A phenylalanine on a helix near the end of the chain marks this site on archaeal PreQ(1) synthase. Together with a leucine and another phenylalanine, it forms a hydrophobic ridge bordered by charged side chains. None of the binders described here has been made or assayed, so their structures and binding effects are all predictions.

Target sequence: MTVLKINKRVLKKIINPSLEPYEIEIDAPEFTFYGAKNQPDYATITITMIPEKSIIELKSLKVYLQQYRNQIASYERVINVIYDDLTHVYKPKRLLIEMKFKPRGGITSKLAIDSFERELFIERER

The starting design is a 64-residue minibinder that meets the site with two helices.

Starting sequence: MSESEFVAEVRSRLRAADAAFRSAMARLGGGRNGEAKRQVWENFESTHKALKREVDSWYEAQRQ

Predicted structure:
Amino acid sequence: MTVLKINKRVLKKIINPSLEPYEIEIDAPEFTFYGAKNQPDYATITITMIPEKSIIELKSLKVYLQQYRNQIASYERVINVIYDDLTHVYKPKRLLIEMKFKPRGGITSKLAIDSFERELFIERER
Amino acid sequence: MSESEFVAEVRSRLRAADAAFRSAMARLGGGRNGEAKRQVWENFESTHKALKREVDSWYEAQRQ
């Protein structure tokens, strides 16, 4: 089993300047990692956030996402690590992570985690 | 009601609340509507909390 070598401490915070609620949407269209040995996969990550105290410093997000480039992991493992790391660092009011993969063999995949949906069932998952 | 049916119903209600939230925020636009936007968010957050209480109650009842 391959352990992901991802350091979330590279992620930097900026103070959220707004008193009113708003939504931030960030697209990272050049995300890549190995979904299996010798199988590079390419995806667009869309991060949608309703911030609390902190917002994402974009240069550090780029650095963070680039760490996955040579990692071998399942799609499900990758999206969960990203979700957990962004949740831990930014503690947003709401976080939605979407990964949309480029076609492989004529098939496309999309994975998503929505904090509001996940939080509804947190006690069951225990 | 089966667990899968319950979960589907709850997810459907969350999606409906999310759509209402996004529609309300879009109607307020970028103008000076901070209080109204906070109220729209609070309504959505309240709906989410009520759904969570329903989920917790449903699973508690299943433990009978």
């Amino acid at each position: 089993m391959t352990v992901l070598k991802i350091n979330k401490r590279v992620l930097k915070k900026i103070i959220n300047p707004s008193l009113e609620p708003y939504e931030i949407e960030i697209d990272a269209p050049e995300f890549t990692f190995y979904g299996a040995k010798n199988q590079p996969d390419y995806a667009t990550i869309t991060i949608t956030m309703i911030p609390e105290k902190s917002i994402i410093e974009l240069k550090s997000l780029k650095v963070y996402l680039q760490q996955y480039r040579n990692q071998i992991a399942s799609y499900e493992r990758v999206i969960n690590v990203i979700y957990d790391d962004l949740t831990h660092v930014y503690k947003p009011k709401r976080l939605l992570i979407e990964m949309k993969f480029k076609p492989r063999g004529g098939i496309t995949s999309k994975l998503a985690i929505d904090s509001f949906e996940r939080e509804l069932f947190i006690e069951r998952e225990r | 009601m089966s667990e899968s049916e319950f979960v589907a119903e709850v997810r459907s209600r969350l999606r409906a609340a999310d759509a209402a939230f996004r529609s309300a925020m879009a109607r307020l636009g970028g103008g000076r509507n901070g209080e109204a936007k906070r109220q729209v968010w609070e309504n959505f957050e309240s709906t989410h909390k009520a759904l969570k209480r329903e989920v917790d109650s449903w699973y508690e009842a299943q433990r009978q």

Each step mutates the running best binder, and its mutations are carried forward only if predicted binding improves.

## Step 1: F44L

Binder Phe44, on helix 2, rests against the target's Arg94 and Phe116. For the F44L variant, predicted binding to the target is essentially unchanged, so the starting design stays. Leucine keeps the Phe116 contact and gives up Arg94, while binder His48 picks up target Glu119. An aromatic ring seems unnecessary here.

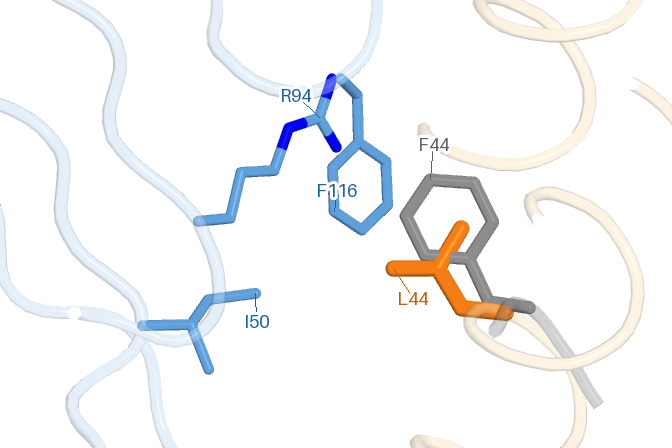
F44L beside target Ile50, Arg94 and Phe116, with the old side chain in gray, the new one in orange and target residues in blue. Throughout, dashed lines are the polar contacts of just the one model drawn; some don't hold up in repeat predictions, and the text doesn't count them.

## Step 2: V7R, R11K and R38N

On binder helix 1, Val7 touches target Phe121 and Arg11 forms a salt bridge with target Glu117. On helix 2, Arg38 only grazes target Leu19 and Pro21. The triple variant is predicted to bind more tightly than the running best, and replaces it.

Arg7 still lies against Phe121, Lys11 keeps the salt bridge and also reaches Phe121, and Asn38 remains peripheral. Elsewhere, binder Asp56 gains a salt bridge with target Arg124. The hydrocarbon stems of arginine and lysine can cover an aromatic ring, which may help, but no single mutation can be credited.

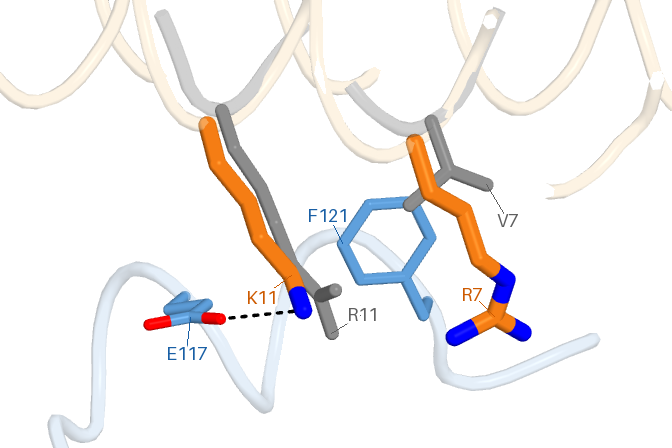
R11K and V7R with target Glu117 and Phe121.

## Step 3: K52Y

Binder Lys52, on helix 2, lies against target Glu119 and Leu120, near the like charge of target Arg124. If K52Y is made, binding is expected to be much poorer. Tyrosine contacts Leu120 and Arg124 but leaves Glu119, and binder Phe44 loses target Arg94. A bulky ring may fit this edge less well than a flexible, positive chain.

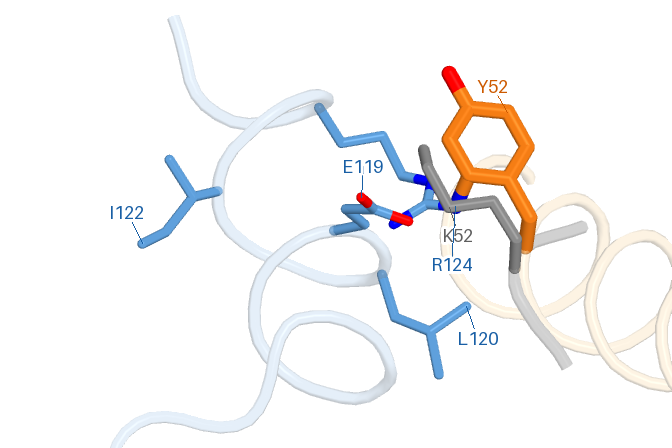
K52Y among target Glu119, Leu120, Ile122 and Arg124.

## Step 4: D18T

Binder Asp18, on helix 1, forms a salt bridge with Arg94 on a target strand. For the D18T variant, predicted binding improves, and the mutation is kept.

Threonine both hydrogen-bonds to Arg94 and packs against it. Binder Arg22 is also no longer close to that like charge, although binder Phe44 loses its contact there. A hydroxyl and a methyl group may together suit this arginine better than a carboxylate, which is costly to strip of water.

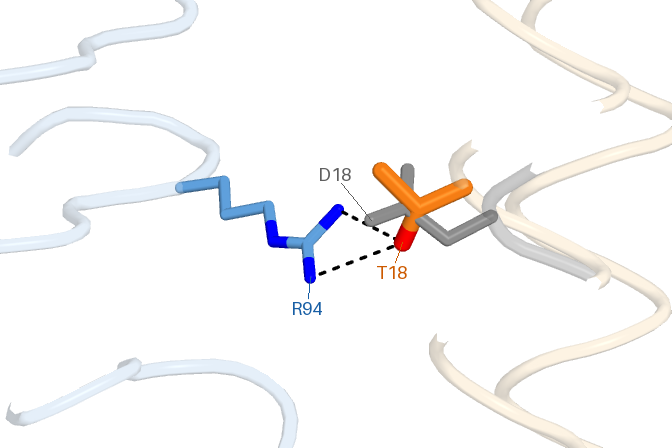
D18T next to target Arg94.

## Step 5: R22S

Binder Arg22, a turn further along helix 1, pairs with target Glu23. The R22S variant is expected to bind less tightly than the running best. Serine makes no lasting contact, binder Thr18 trades target Arg94 for Phe116, and binder Trp41 loses target Ile50. Serine is probably too short to reach Glu23, and it has no charge to attract it.

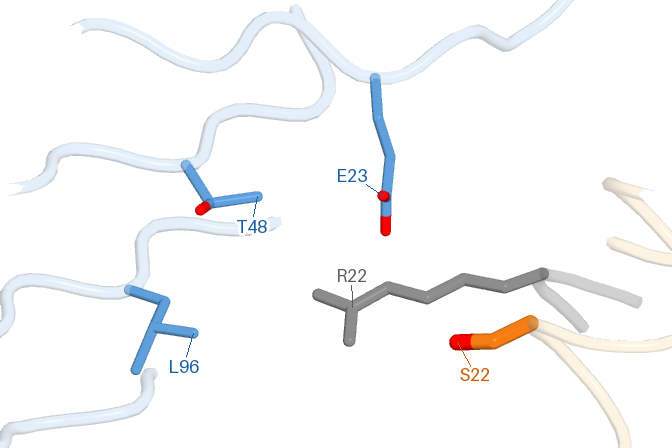
R22S with target Glu23, Thr48 and Leu96.

## Step 6: R22K and L51K

Binder Arg22 holds its salt bridge to target Glu23, while Leu51 on helix 2 meets target Leu120. If R22K and L51K are made, predicted binding is far poorer.

Lys22 misses Glu23 and sits near the positive target Arg94, and Lys51 still touches Leu120. Binder Thr18 loses Arg94, and binder Lys11 loses its salt bridge to target Glu117, although other salt bridges form. Either repulsion at position 22 or a charge beside the hydrophobic Leu120 could be responsible.

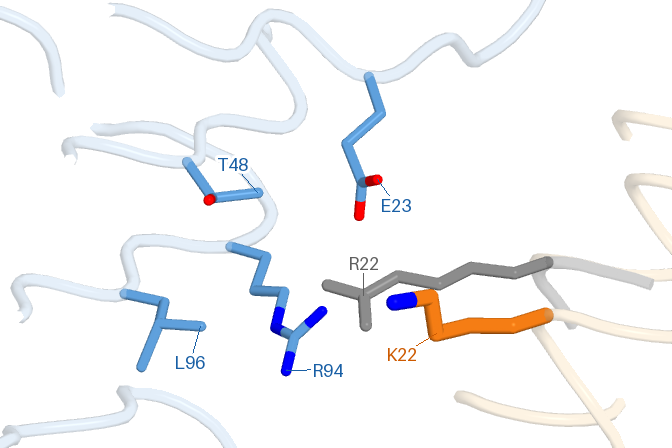
R22K with target Glu23, Thr48, Arg94 and Leu96.

## Step 7: H48W

Binder His48, on helix 2, hydrogen-bonds to the backbone of target Phe116 and nestles against that residue, Glu119 and Leu120. For the H48W variant, modelled binding deteriorates. Tryptophan preserves the hydrogen bond but not the packing on Phe116, and binder Thr18 and Trp41 lose target Arg94 and Ile50, respectively. The larger ring may disturb the fit well beyond its own position.

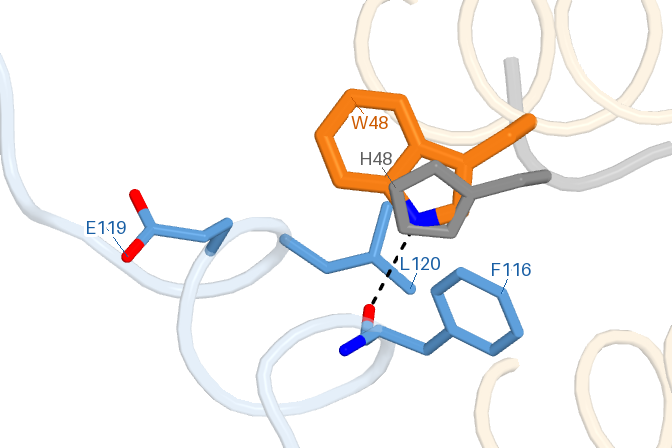
H48W against target Phe116, Glu119 and Leu120.

## Step 8: R22S and N38R

Binder Arg22 pairs with target Glu23, whereas binder Asn38 merely brushes the target loop from Leu19 to Pro21. The double variant is predicted to bind far less tightly than the running best.

Ser22 again finds no steady partner, and Arg38 hardly engages the loop. Binder Thr18 loses target Arg94, and binder Lys37 stops packing against target Glu20. The drop exceeds that of R22S alone, suggesting that Arg38 adds a cost in this setting, though its own faint contacts do not explain why.

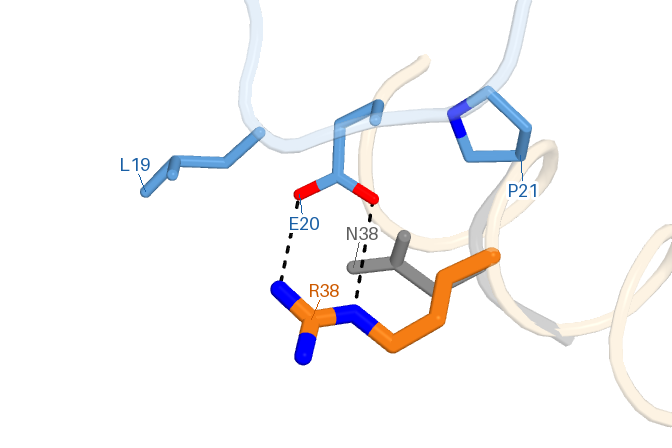
N38R beside target Leu19, Glu20 and Pro21.

## Step 9: V55P

Binder Val55, within helix 2, sits against target Leu120 and Phe121. If V55P is made, binding is expected to be much weaker. The binder can no longer be placed reliably on the target, so no new contacts can be read. Proline lacks the backbone hydrogen that a helix relies on and probably distorts this one.

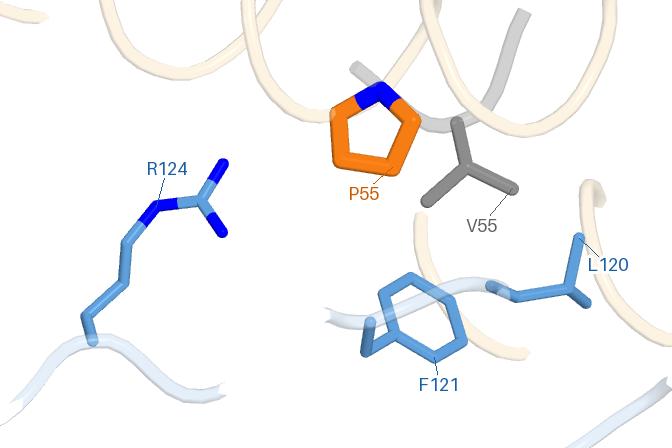
V55P with target Leu120, Phe121 and Arg124.

## Step 10: Y59N

Binder Tyr59, late in helix 2, covers target Phe121 and Arg124. For the Y59N variant, predicted binding deteriorates sharply. Asparagine leaves both and hydrogen-bonds to target Glu123, while binder Thr18 and Trp41 lose target Arg94 and Ile50. A small polar contact apparently cannot replace the broad surface of the ring.

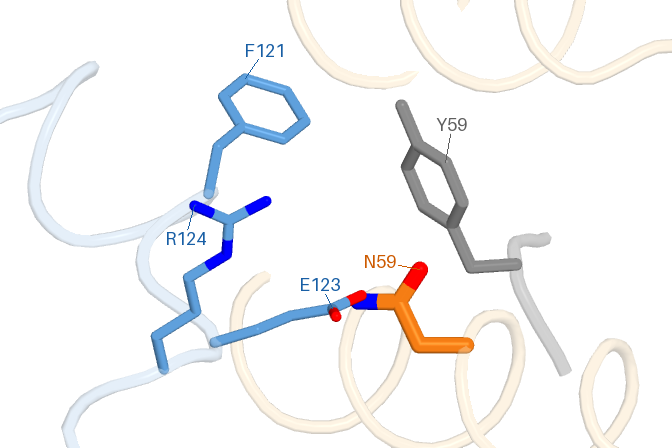
Y59N near target Phe121, Glu123 and Arg124.

## Step 11: K11R and F44L

Binder Lys11 forms a salt bridge with target Glu117, and binder Phe44 touches target Phe116. The double variant is expected to bind more tightly than the running best, and both mutations are carried forward.

Arg11 keeps the salt bridge and adds contact with target Phe121, while Leu44 stays on Phe116. F44L alone made little difference in step 1, which hints that arginine's longer reach helps. The surrounding design has changed since then, however, so the credit remains uncertain.

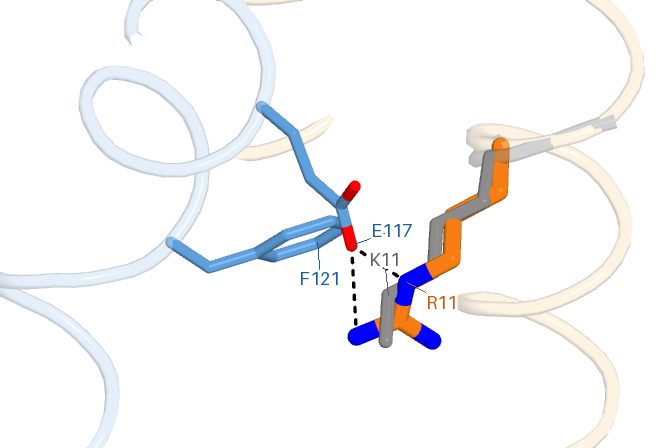
K11R with target Glu117 and Phe121.

## Step 12: W41I and R63Y

On binder helix 2, Trp41 spans target Pro21, Ile50, Lys93 and Phe116, and Arg63 lies near the like charge of target Arg126. If W41I and R63Y are made, computed binding is far poorer.

Ile41 touches target Pro21, Tyr22 and Ile50 but misses Lys93 and Phe116, and Tyr63 has no stable partner. The binder shifts, breaking the salt bridge of its Arg11 and the hydrogen bond of its Thr18. Losing the wide indole ring is the likelier cause, though this step does not separate the mutations.

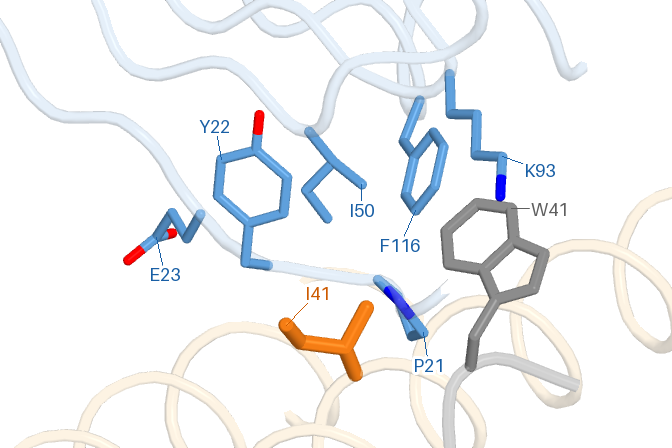
W41I among target Pro21, Tyr22, Ile50, Lys93 and Phe116.

## Step 13: R7M and R22K

On binder helix 1, Arg7 leans on target Phe121 and Arg22 pairs with target Glu23. The double variant is predicted to bind much less tightly than the running best.

Met7 retains Phe121, and Lys22 forms salt bridges with target Glu23 and Glu25, but binder Thr18 loses its hydrogen bond to target Arg94. These contacts hardly account for so large a drop. Both variants containing R22K fare badly, which casts suspicion on lysine without isolating it.

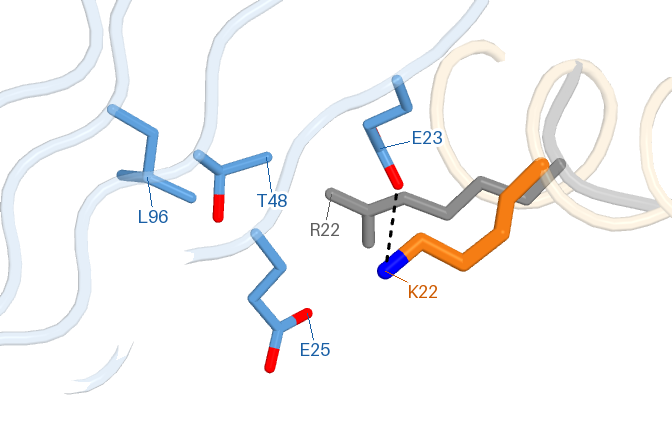
R22K with target Glu23, Glu25, Thr48 and Leu96.

## Step 14: K52E

In the running best, binder Lys52 rests on target Leu120. For the K52E variant, predicted binding weakens. Glutamate keeps that contact but brings a negative charge close to target Glu119, so repulsion is a plausible cause. Like tyrosine earlier, it also removes a positive charge from beside this acidic residue.

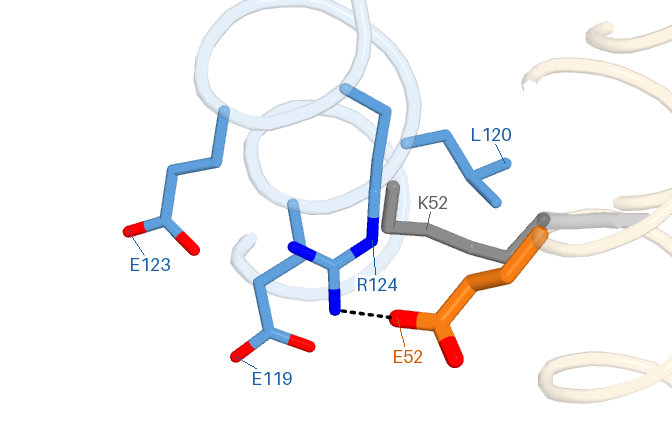
K52E among target Glu119, Leu120, Glu123 and Arg124.

## Step 15: R11E, M25I and D56W

Binder Arg11 and Asp56, on different helices, form salt bridges with target Glu117 and Arg124, respectively. Binder Met25, on helix 1, skims target Pro21 and Tyr22. If all three mutations are made, binding is expected to be far poorer.

Glu11 now faces the like charge of Glu117, Trp56 lies against Arg124 without a salt bridge, and Ile25 stays marginal. Lost charge pairing probably matters, although each mutation's share is unknown.

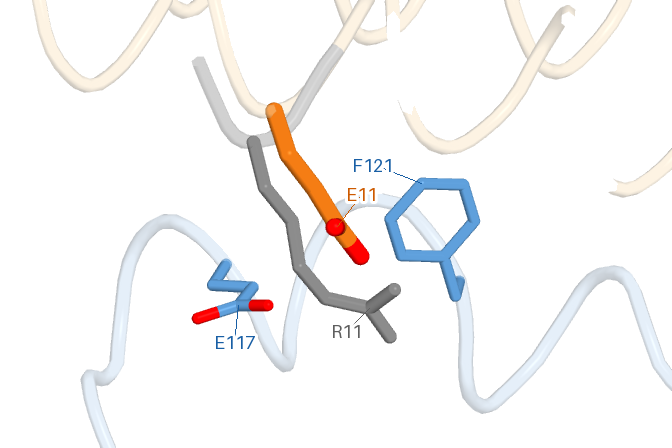
R11E with target Glu117 and Phe121.

## Step 16: H48Y

Binder His48 still hydrogen-bonds to the backbone of target Phe116 and contacts that residue, Glu119 and Leu120. The H48Y variant is predicted to bind less tightly than the running best. Tyrosine touches Phe116 and Leu120 but loses the hydrogen bond and Glu119. Taken with H48W, this suggests that compact histidine combines bonding and packing in a way neither larger ring can.

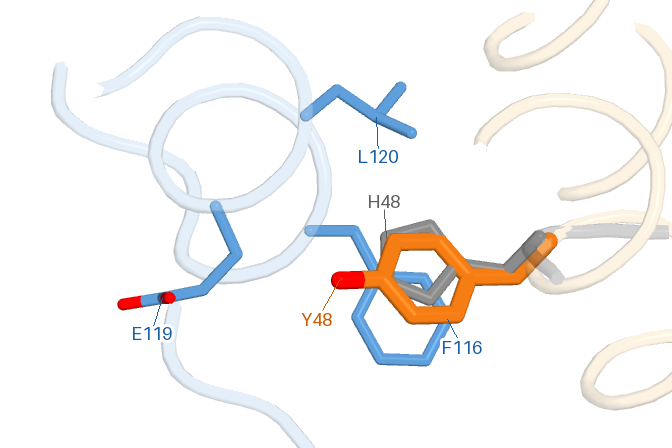
H48Y against target Phe116, Glu119 and Leu120.

## What this target wants

The best design overall comes from step 11 and differs from the start by V7R, D18T, R38N and F44L. It is predicted to bind far better than the starting design, with a confidently modelled interface.

Final sequence: MSESEFRAEVRSRLRAATAAFRSAMARLGGGRNGEAKNQVWENLESTHKALKREVDSWYEAQRQ

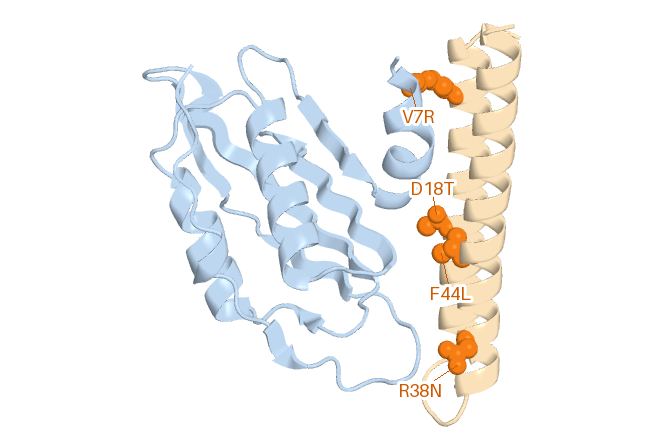
The final complex, with the target in pale blue, the binder in pale orange and the side chains that differ from the start as orange spheres.

The predictions favor a binder that covers the target's hydrophobic ridge. Binder Leu14, Trp41 and Leu44 gather around target Phe116, with histidine preferred at position 48 to bond to its backbone. Binder Leu51 and Lys52 meet target Leu120, while binder Arg7, Val10, Val55 and the ring of Tyr59 cover target Phe121.

Around the ridge, they favor matched polar partners: binder Arg11, Arg22, Lys37 and Asp56 opposite target Glu117, Glu23, Glu20 and Arg124, respectively. Threonine is preferred to aspartate at binder position 18, and its hydrogen bond to target Arg94 disappears in many variants with weaker predicted binding.

The predictions argue against proline within helix 2, larger rings at binder position 48, tyrosine or glutamate at 52, and small polar residues at 22 or 59. Less certainly, because these mutations come with others, they also discourage shrinking Trp41, placing lysine at 22 or 51, and reversing the charge at 11.